# Nanobody recognition of a Nostoc pentapeptide repeat protein

The target was a pentapeptide repeat-containing protein from an unclassified Nostoc, possibly a single domain of it: MRGVDLCNINLEGSILIIDLSGAILRKANLRNTLWGDHCSCQEADFSGSDFTGINNESSCVFLRCNFSNTIWNQADLWQSTFEDCDLTDVNFDNADFSEVKLYG

The starting binder was a 120-residue nanobody: QVQLQESGGGLVQAGGSLRLSCAASGSISPFHLSGWYRQAPGKQRELLASININGNAAYADSVKDRFTISRDNAKNTVYLQINSLKPEDTAVYYCNSKNRIGGGEREEYWGQGTQVTVSS

Folding the sequences together gives this model.
């Protein structure tokens, strides 16, 4: 998926099993998505995207992703890891980040 | 001890519908995440639909628009309505439920499966 332009894509309510490493998903609608078992994603640009209601089947690992200006209302990514990610201006209102690991 | 039991499978003609049920026993609260999977002979188990504790549902692209997951917390039961069935939907359907316990531990439960057979 490196360099694939998926800006403004609507994936609301989708189960995501695909590796989105390197993809460009600026301002995407990712509301109510379920991220598949042991998902990992590197160097993706999710800036401005809406993750409201996101959940994971199992823990996820995000490495060097851009999550700036994203919305995580009602998000639940239990036991997921964010390493070296840009979390500038993230809205965590009503998010459940229990057991989430943040590094870097 | 938590146990999940699927029901509602059977033989149906193409274009037909079934409602699958997954009843939990021994559970004292709703599960954090529940889902329906299927496995056809010779294929790997695939995730079809999920529903979290807040009622938010997600679907695989292959069944989006034909399948609907729902839950009834009072009965501790998760449902899968499967419409517009095709012969390629023939499989054993399994429910799965996940709960979180203290100390960062997770419990996961599987049902025994219910057969769905779609004739052409």
């Amino acid at each position: 998926m490196r360099g694939v332009d998926l800006c403004n894509i609507n994936l609301e309510g989708s189960i995501l099993i695909i590796d989105l490493s390197g993809a460009i998903l600026r301002k995407a609608n990712l509301r109510n998505t379920l991220w598949g078992d042991h998902c990992s994603c590197q160097e993706a640009d999710f800036s401005g995207s809406d993750f409201t209601g996101i959940n994971n089947e199992s823990s996820c690992v995000f490495l060097r992703c851009n999550f700036s200006n994203t919305i995580w209302n009602q998000a639940d990514l239990w036991q997921s890891t964010f390493e070296d990610c840009d979390l500038t201006d993230v809205n965590f209102d009503n998010a459940d980040f229990s057991e989430v690991k943040l590094y870097g | 001890q938590v146990q999940l039991q699927e029901s509602g499978g059977g033989l149906v003609q193409a274009g037909g519908s079934l409602r699958l049920s997954c009843a939990a026993s021994g559970s004292i609260s709703p599960f954090h995440l529940s889902g329906w999977y299927r496995q056809a002979p010779g294929k790997q188990r695939e995730l079809l639909a999920s529903i979290n504790i807040n009622g938010n549902a997600a679907y695989a692209d292959s069944v989006k628009d034909r399948f609907t997951i729902s839950r009834d917390n009072a009965k501790n039961t998760v449902y899968l309505q499967i419409n517009s069935l095709k012969p390629e939907d023939t499989a054993v359907y399994y429910c799965n439920s996940k709960n979180r316990i203290g100390g960062g531990e997770r419990e996961e439960y599987w049902g025994q499966g219910t057969q769905v057979t779609v004739s052409s």

The site lay across target loops. Leu34 and Ile15 offered nonpolar surface, asparagines 32, 55 and 56 offered hydrogen bonds, and the acidic Glu57, Asp76 and Asp96 lay near Trp78. The nanobody engaged it with framework residues and all three complementarity-determining regions (CDRs). Numbering ran sequentially along each chain, without an antibody scheme.

All structures and binding outcomes here were computed, and none came from an assay. Each variant was built on and compared with the incumbent, the best design so far. All mutations were in the binder.

## Ala58→Glu and Gly104→Tyr

Ala58 in CDR2 rested against target Leu34, while the backbone of Gly104 in CDR3 hydrogen-bonded to target Gln79. With glutamate and tyrosine in their places, the variant was predicted to bind far worse, and no reliable pose emerged. A carboxylate may have been a poor neighbor for leucine, though the bulky tyrosine could also have contributed.

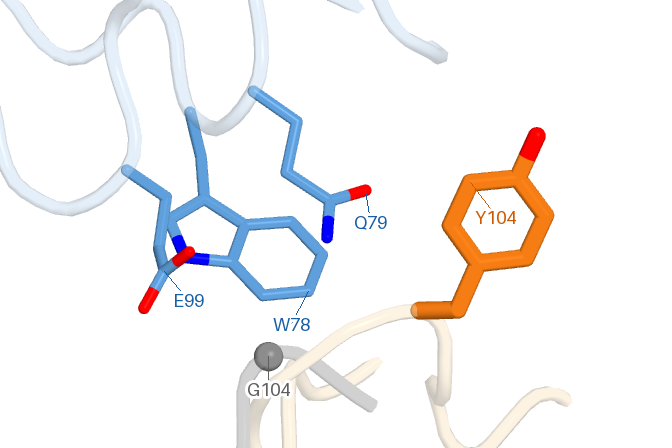
Gly104→Tyr, laid onto the earlier design's pose near target Trp78, Gln79 and Glu99, with the old side chain gray, the new one orange and target residues blue. Here and below, any dashes link polar atoms that lie close in one sampled model; the text counts only contacts that most of the models share.

## Asn56→Lys

The binder's Asn56, in CDR2, lay against target Asn32. Lysine was predicted to bind about equally well, and the incumbent stayed. The new side chain only grazed Asn32, suggesting that the original contact was worth little.

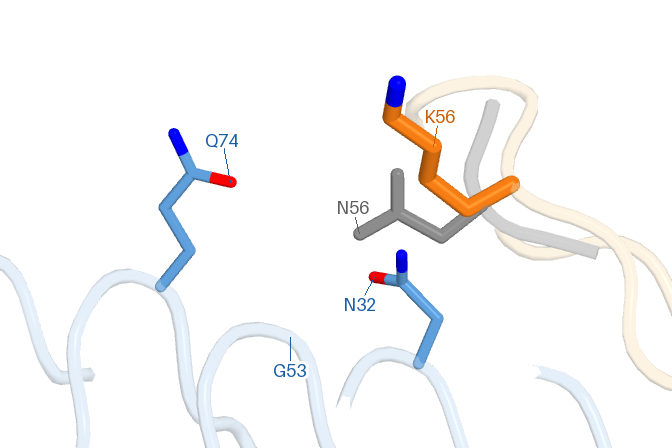
Binder Asn56→Lys beside target Asn32, Gly53 and Gln74.

## Lys98→Arg and Arg100→Tyr

In CDR3, Lys98 brushed target Glu57, and Arg100 formed a salt bridge with target Asp76 while lying against Trp78. This pair of mutations was predicted to bind worse. Arg98 reached the backbone of Glu57 with a hydrogen bond, and Tyr100 still met Trp78, but the salt bridge was gone. Losing that charge pairing probably outweighed the gain.

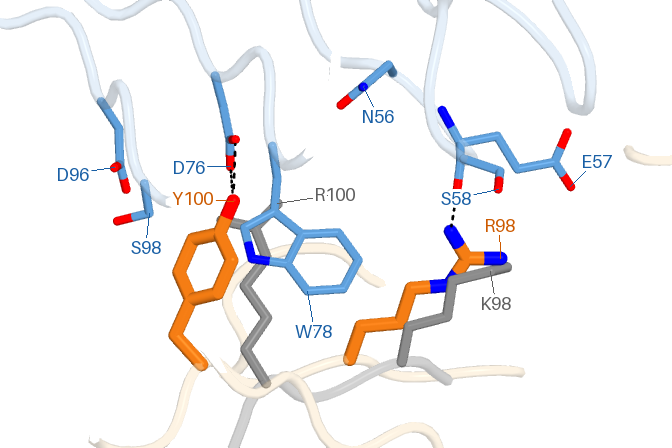
Arg100→Tyr and Lys98→Arg among target Glu57, Asp76, Trp78 and Asp96.

## Leu33→Phe and Ala58→Asn

Leu33 in CDR1 and Ala58 in CDR2 both touched target Leu34. Enlarging them together gave a variant predicted to bind far worse, with no trustworthy pose. Crowding around Leu34 was plausible, but could not be assigned to either mutation.

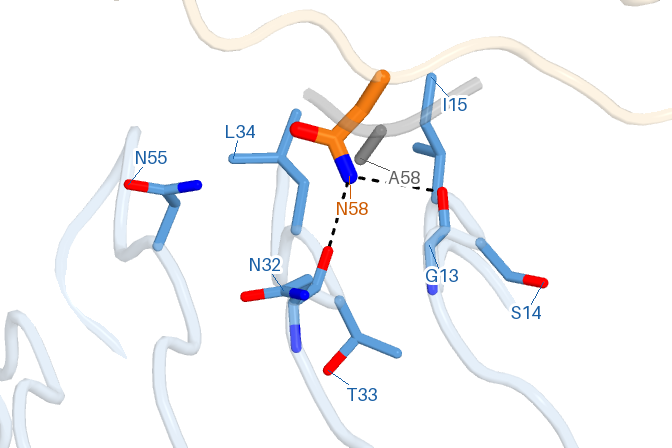
Ala58→Asn near target Ile15, Asn32, Thr33 and Leu34.

## His32→Arg

His32 in CDR1 had no lasting contact with the target. The arginine variant was predicted to bind better and became the incumbent. Arg32 formed salt bridges with target Asp76 and Asp96, and binder Asn52 gained a hydrogen bond to target Asn55. In this setting, the longer, positively charged side chain apparently reached acids that histidine had left unused.

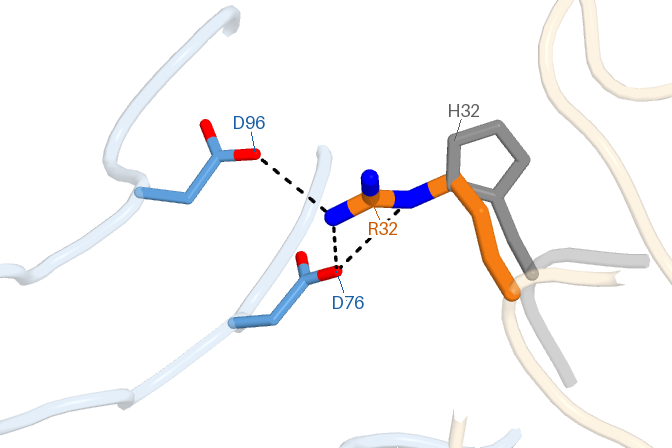
His32→Arg with target Asp76 and Asp96.

## Arg100→Lys and Gly104→Val

Arg100 now paired with target Asp76 and Asp96 and lay against Trp78, while Gly104 kept its backbone bond to target Gln79. Predicted binding was essentially unchanged by lysine and valine, so neither was kept. Lys100 retained only the Asp96 salt bridge, and Val104 made no stable contact. Preserving the positive charge may have sufficed, and the Gln79 bond appeared dispensable.

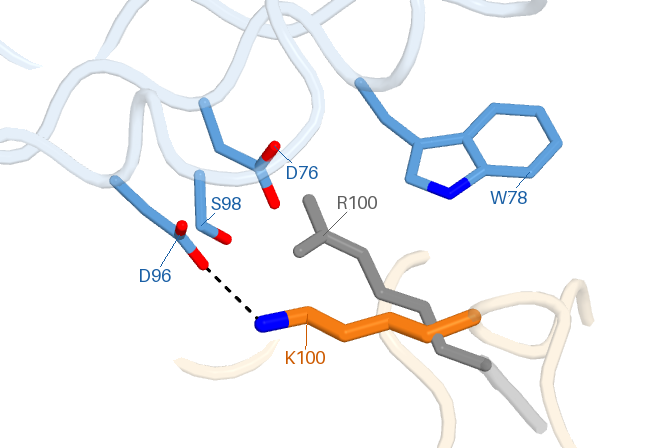
Arg100→Lys near target Asp76, Trp78 and Asp96.

## Asn52→Leu and Glu105→Asp

Asn52 in CDR2 touched and hydrogen-bonded to target Asn55, whereas Glu105 in CDR3 merely skimmed target Trp78. The double mutant was predicted to bind worse.

Leu52 still touched Asn55 but could not hydrogen-bond through its side chain, and Asp105 remained peripheral. Binder Arg32 picked up a bond to Asn55 and Lys98 a salt bridge to target Glu57, but binder Ser50 and Asn56 lost their packing. The small amide at 52 may have helped seat CDR2.

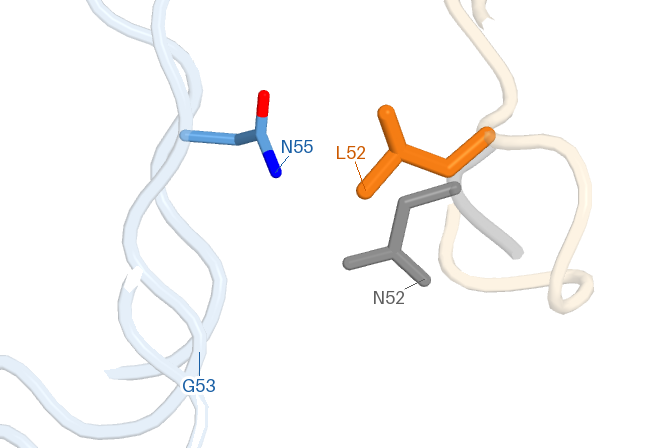
Asn52→Leu beside target Gly53 and Asn55.

## Leu33→Glu and Tyr59→Leu

Leu33 lay against target Leu34 and Asn55, and Tyr59 in CDR2 bonded backbone to backbone with target Gly13 and Ile15. With both replaced, the nanobody was predicted to bind far worse.

Leu59 preserved the backbone bonds. Glu33 hydrogen-bonded to Asn55, but gave up Leu34 and brought negative charge close to target Glu57. Binder Tyr37 lost its bond to Glu57, and binder Ser50 and Asn52 also lost interactions. Repulsion and lost nonpolar contact at 33 were the likelier causes.

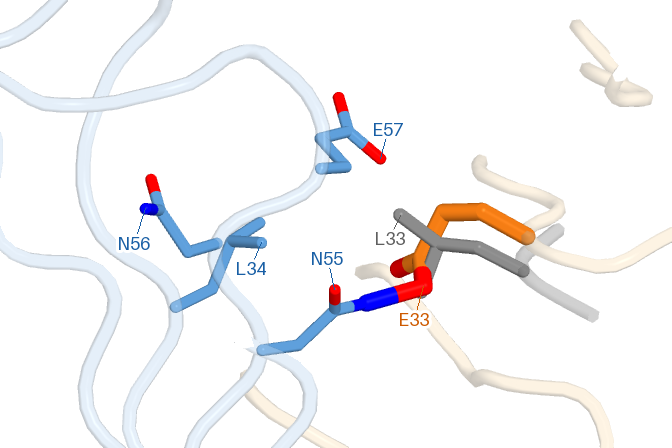
Leu33→Glu among target Leu34, Asn55, Asn56 and Glu57.

## Asn56→Ile and Ile101→Met

Binder Asn56 touched target Asn32 and by now also hydrogen-bonded to it, while Ile101 in CDR3 had no consistent partner. The variant was predicted to bind better, and both mutations were carried forward.

Ile56 nestled against target Asn32 and Gly53, and Met101 stayed unengaged. Binder Arg32 exchanged its Asp76 salt bridge for bonds to the backbone of target Asn56 and Glu57, and binder Arg106 left target Trp78. Isoleucine's broader packing was a plausible benefit, although it was not tested alone.

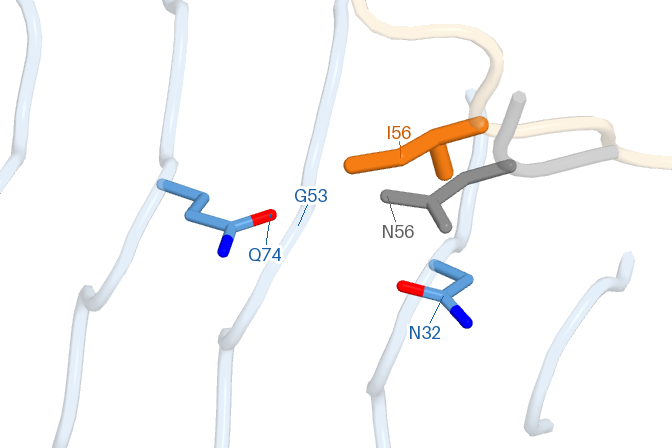
Binder Asn56→Ile beside target Asn32, Gly53 and Gln74.

## Ser50→Asn and Arg100→Trp

Ser50 in CDR2 touched target Leu34, and Arg100 engaged target Asp76, Asp96 and Trp78. Asparagine and tryptophan left the nanobody predicted to bind far worse, without a dependable pose. Tryptophan could not form arginine's salt bridges, which fitted the earlier tyrosine result, but the share due to Asn50 was unknown.

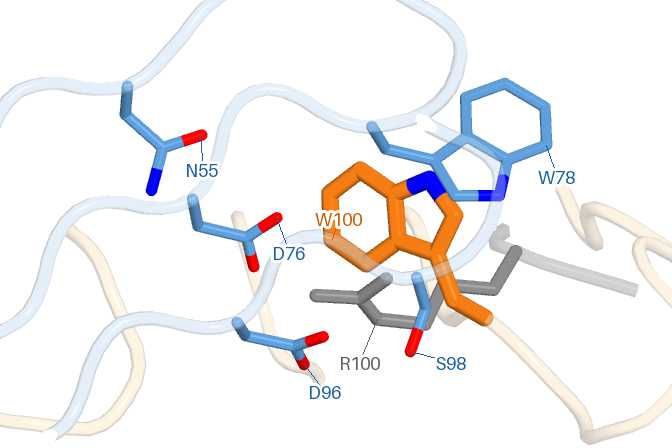
Arg100→Trp near target Asp76, Trp78 and Asp96.

## Leu33→Phe and Asn52→Tyr

Leu33 contacted target Leu34, while Asn52 now only grazed target Asn55. With aromatic rings at both positions, the variant was predicted to bind worse.

Phe33 met target Leu34 and Glu57, and Tyr52 touched Asn55 and hydrogen-bonded to target Asp76. Binder Arg32 returned to Asp76 and Asp96, abandoning Trp78 and its bonds to the target backbone. The rings may have displaced it, though the contacts alone did not explain the decline.

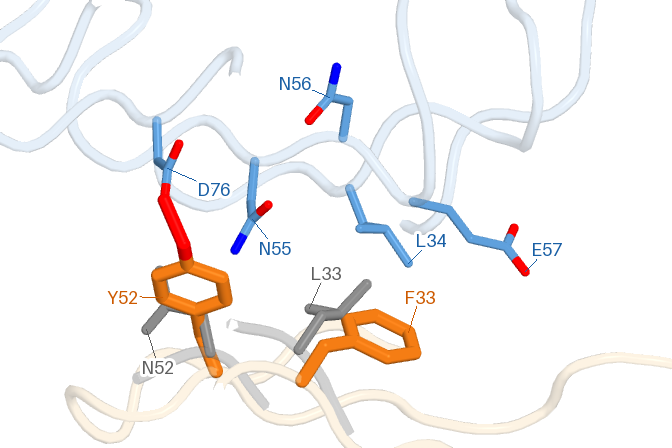
Leu33→Phe and Asn52→Tyr with target Leu34, Asn55, Glu57 and Asp76.

## Ile56→Leu and Arg100→Gly

Ile56 covered target Asn32 and Gly53, and Arg100 held target Asp76, Asp96 and Trp78. This variant was predicted to bind far worse. Leu56 kept only Asn32, and Gly100 had no persistent contact. Binder Arg32 shifted from the target backbone and Trp78 to Asp76, while binder Arg106 met Trp78. These adjustments apparently could not replace Arg100, whose loss probably mattered more than the change of isomer at 56.

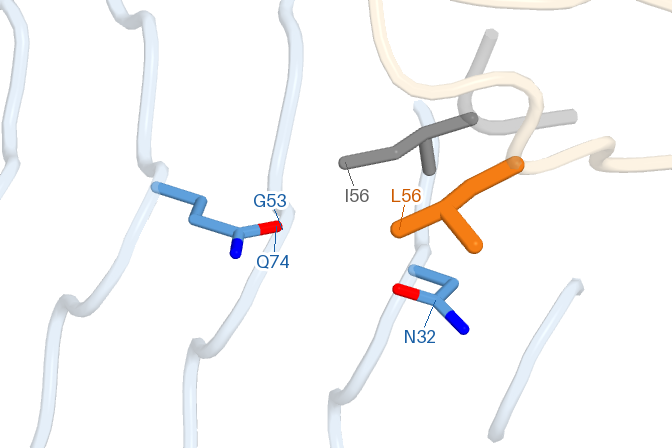
Ile56→Leu beside target Asn32, Gly53 and Gln74.

## Ala57→Glu and Ala58→Gln

In CDR2, Ala57 lightly touched target Gly13 and Asn32, and Ala58 sat against target Leu34. Lengthening both produced a design predicted to bind far worse.

The binder's new glutamate stayed marginal. Gln58 spread over target Gly13, Thr33 and Leu34 and bonded to the backbone of Asn32. However, binder Ser50 lost Leu34, and framework Lys64 lost its bonds to target Glu12 and Ser14. As with glutamate and asparagine, a larger residue at 58 may have wedged the surfaces apart.

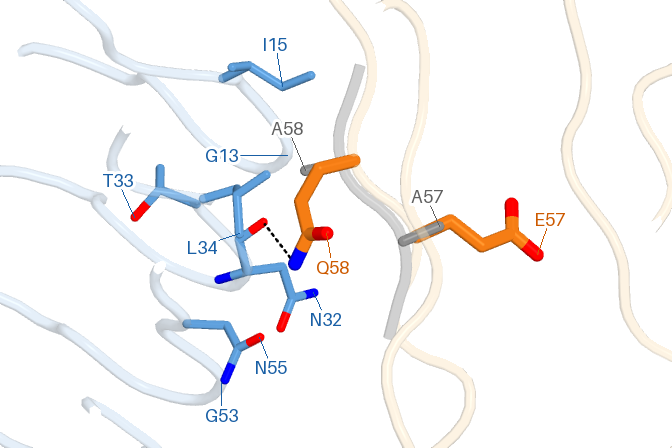
Ala58→Gln and Ala57→Glu near target Gly13, Asn32, Thr33 and Leu34.

## Ser50→Arg and Asn54→Arg

Ser50 lay against target Leu34, and Asn54, also in CDR2, had no regular partner. The double arginine variant was predicted to bind better and replaced the incumbent.

Arg50 kept the Leu34 contact and added a salt bridge to target Glu57. Arg54 lay along target Gln74 and hydrogen-bonded to the backbone of Asn94. Binder Asp61, Lys64 and Lys98 also gained contacts, with target Ser14, Gly13 and Glu57 respectively. Arginine's long stem and charged tip probably suited this mixed surface, but the two contributions were not separated.

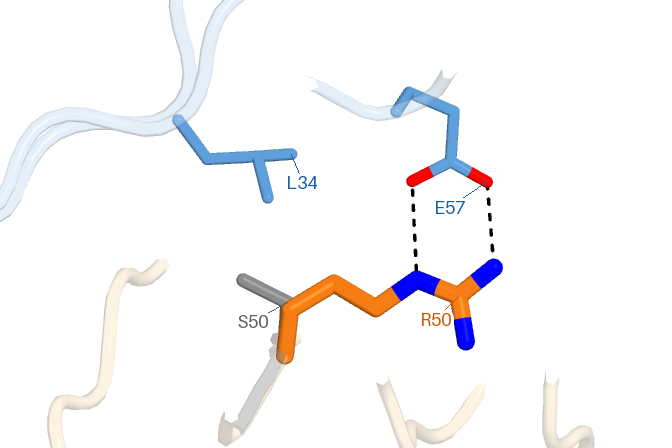
Ser50→Arg with target Leu34 and Glu57.

## Arg32→His

Arg32 hydrogen-bonded to target Asn55, Asn56 and the Glu57 backbone, and lay against Trp78. The reversion to histidine was predicted to bind about as well, and the incumbent kept arginine.

His32 made no lasting contact, while binder Ile56, Ala58 and Gly104 regained target Gly53, Leu34 and Gln79 respectively. Arginine's earlier advantage seemed to depend on context, perhaps because other contacts could now compensate.

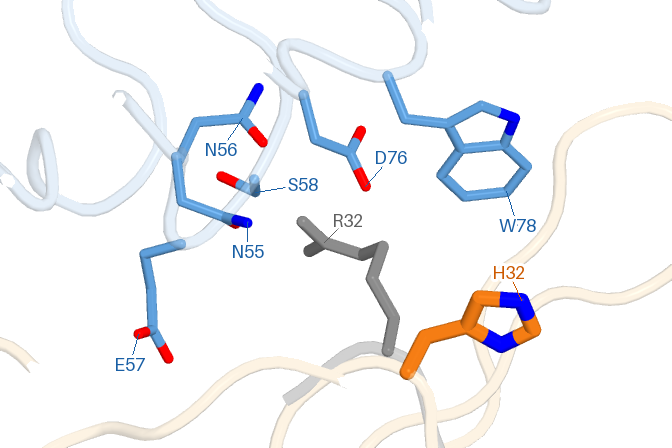
Arg32→His near target Asn55, Asn56, Glu57 and Trp78.

## Arg54→Thr and Lys98→Ala

Arg54 engaged target Gln74 and Asn94, while Lys98 held target Glu57 through packing, a salt bridge and a bond to its backbone. Shortening both gave a nanobody predicted to bind far worse. Neither replacement kept a stable contact. Binder Arg32 moved to target Asp76 and Asp96, and binder Arg106 bonded to the Glu57 backbone. The lost reach and positive charge were the likely cost, at either or both positions.

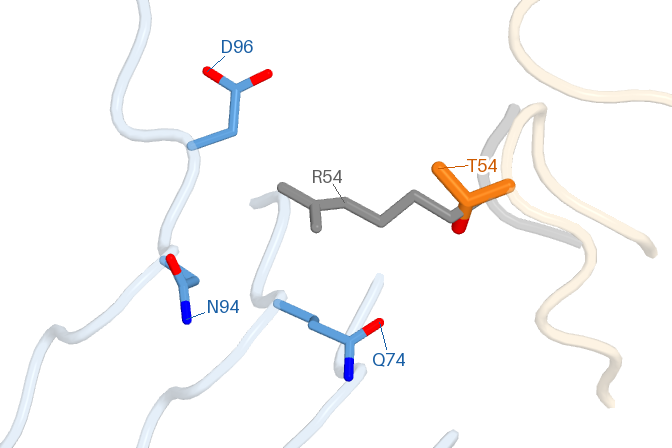
Arg54→Thr near target Gln74, Asn94 and Asp96.

## The final design

The best design carried His32→Arg, Ser50→Arg, Asn54→Arg, Asn56→Ile and Ile101→Met. It was predicted to bind far better than the starting nanobody, and its interface was modelled with confidence.

Its sequence was: QVQLQESGGGLVQAGGSLRLSCAASGSISPFRLSGWYRQAPGKQRELLARINIRGIAAYADSVKDRFTISRDNAKNTVYLQINSLKPEDTAVYYCNSKNRMGGGEREEYWGQGTQVTVSS

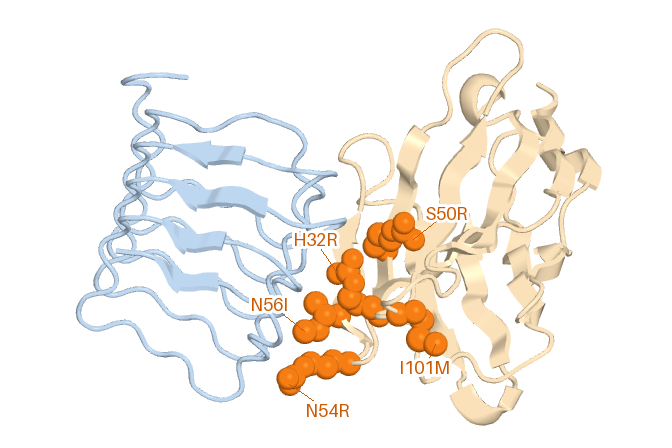
The final complex, with the target pale blue, the binder pale orange and side chains differing from the start as orange spheres.

## What the target wanted

The predictions favored long, positively charged side chains facing the target's acids. Binder position 100 suited arginine or lysine beside target Asp76 and Asp96, while Arg50 and Lys98 paired with target Glu57, assisted by a hydrogen bond from framework Tyr37. Binder Arg54 extended the interface to target Gln74 and Asn94. Arginine at 32 helped early but later became optional.

Nonpolar contacts favored modest side chains: binder Leu33 and Ala58 by target Leu34, Leu47 on target Ile15, and Ile56 on target Asn32. At the edge, the backbone of binder Tyr59 bonded to target Gly13 and Ile15, flanked by binder Asp61 and Lys64 at target Ser14.

The predictions argued against uncharged residues at binder position 100, larger polar ones at 58, an acid or aromatic ring at 33, leucine or tyrosine at 52, and shortening 54 and 98 together. These warnings all came from paired mutations, so each remained an inference.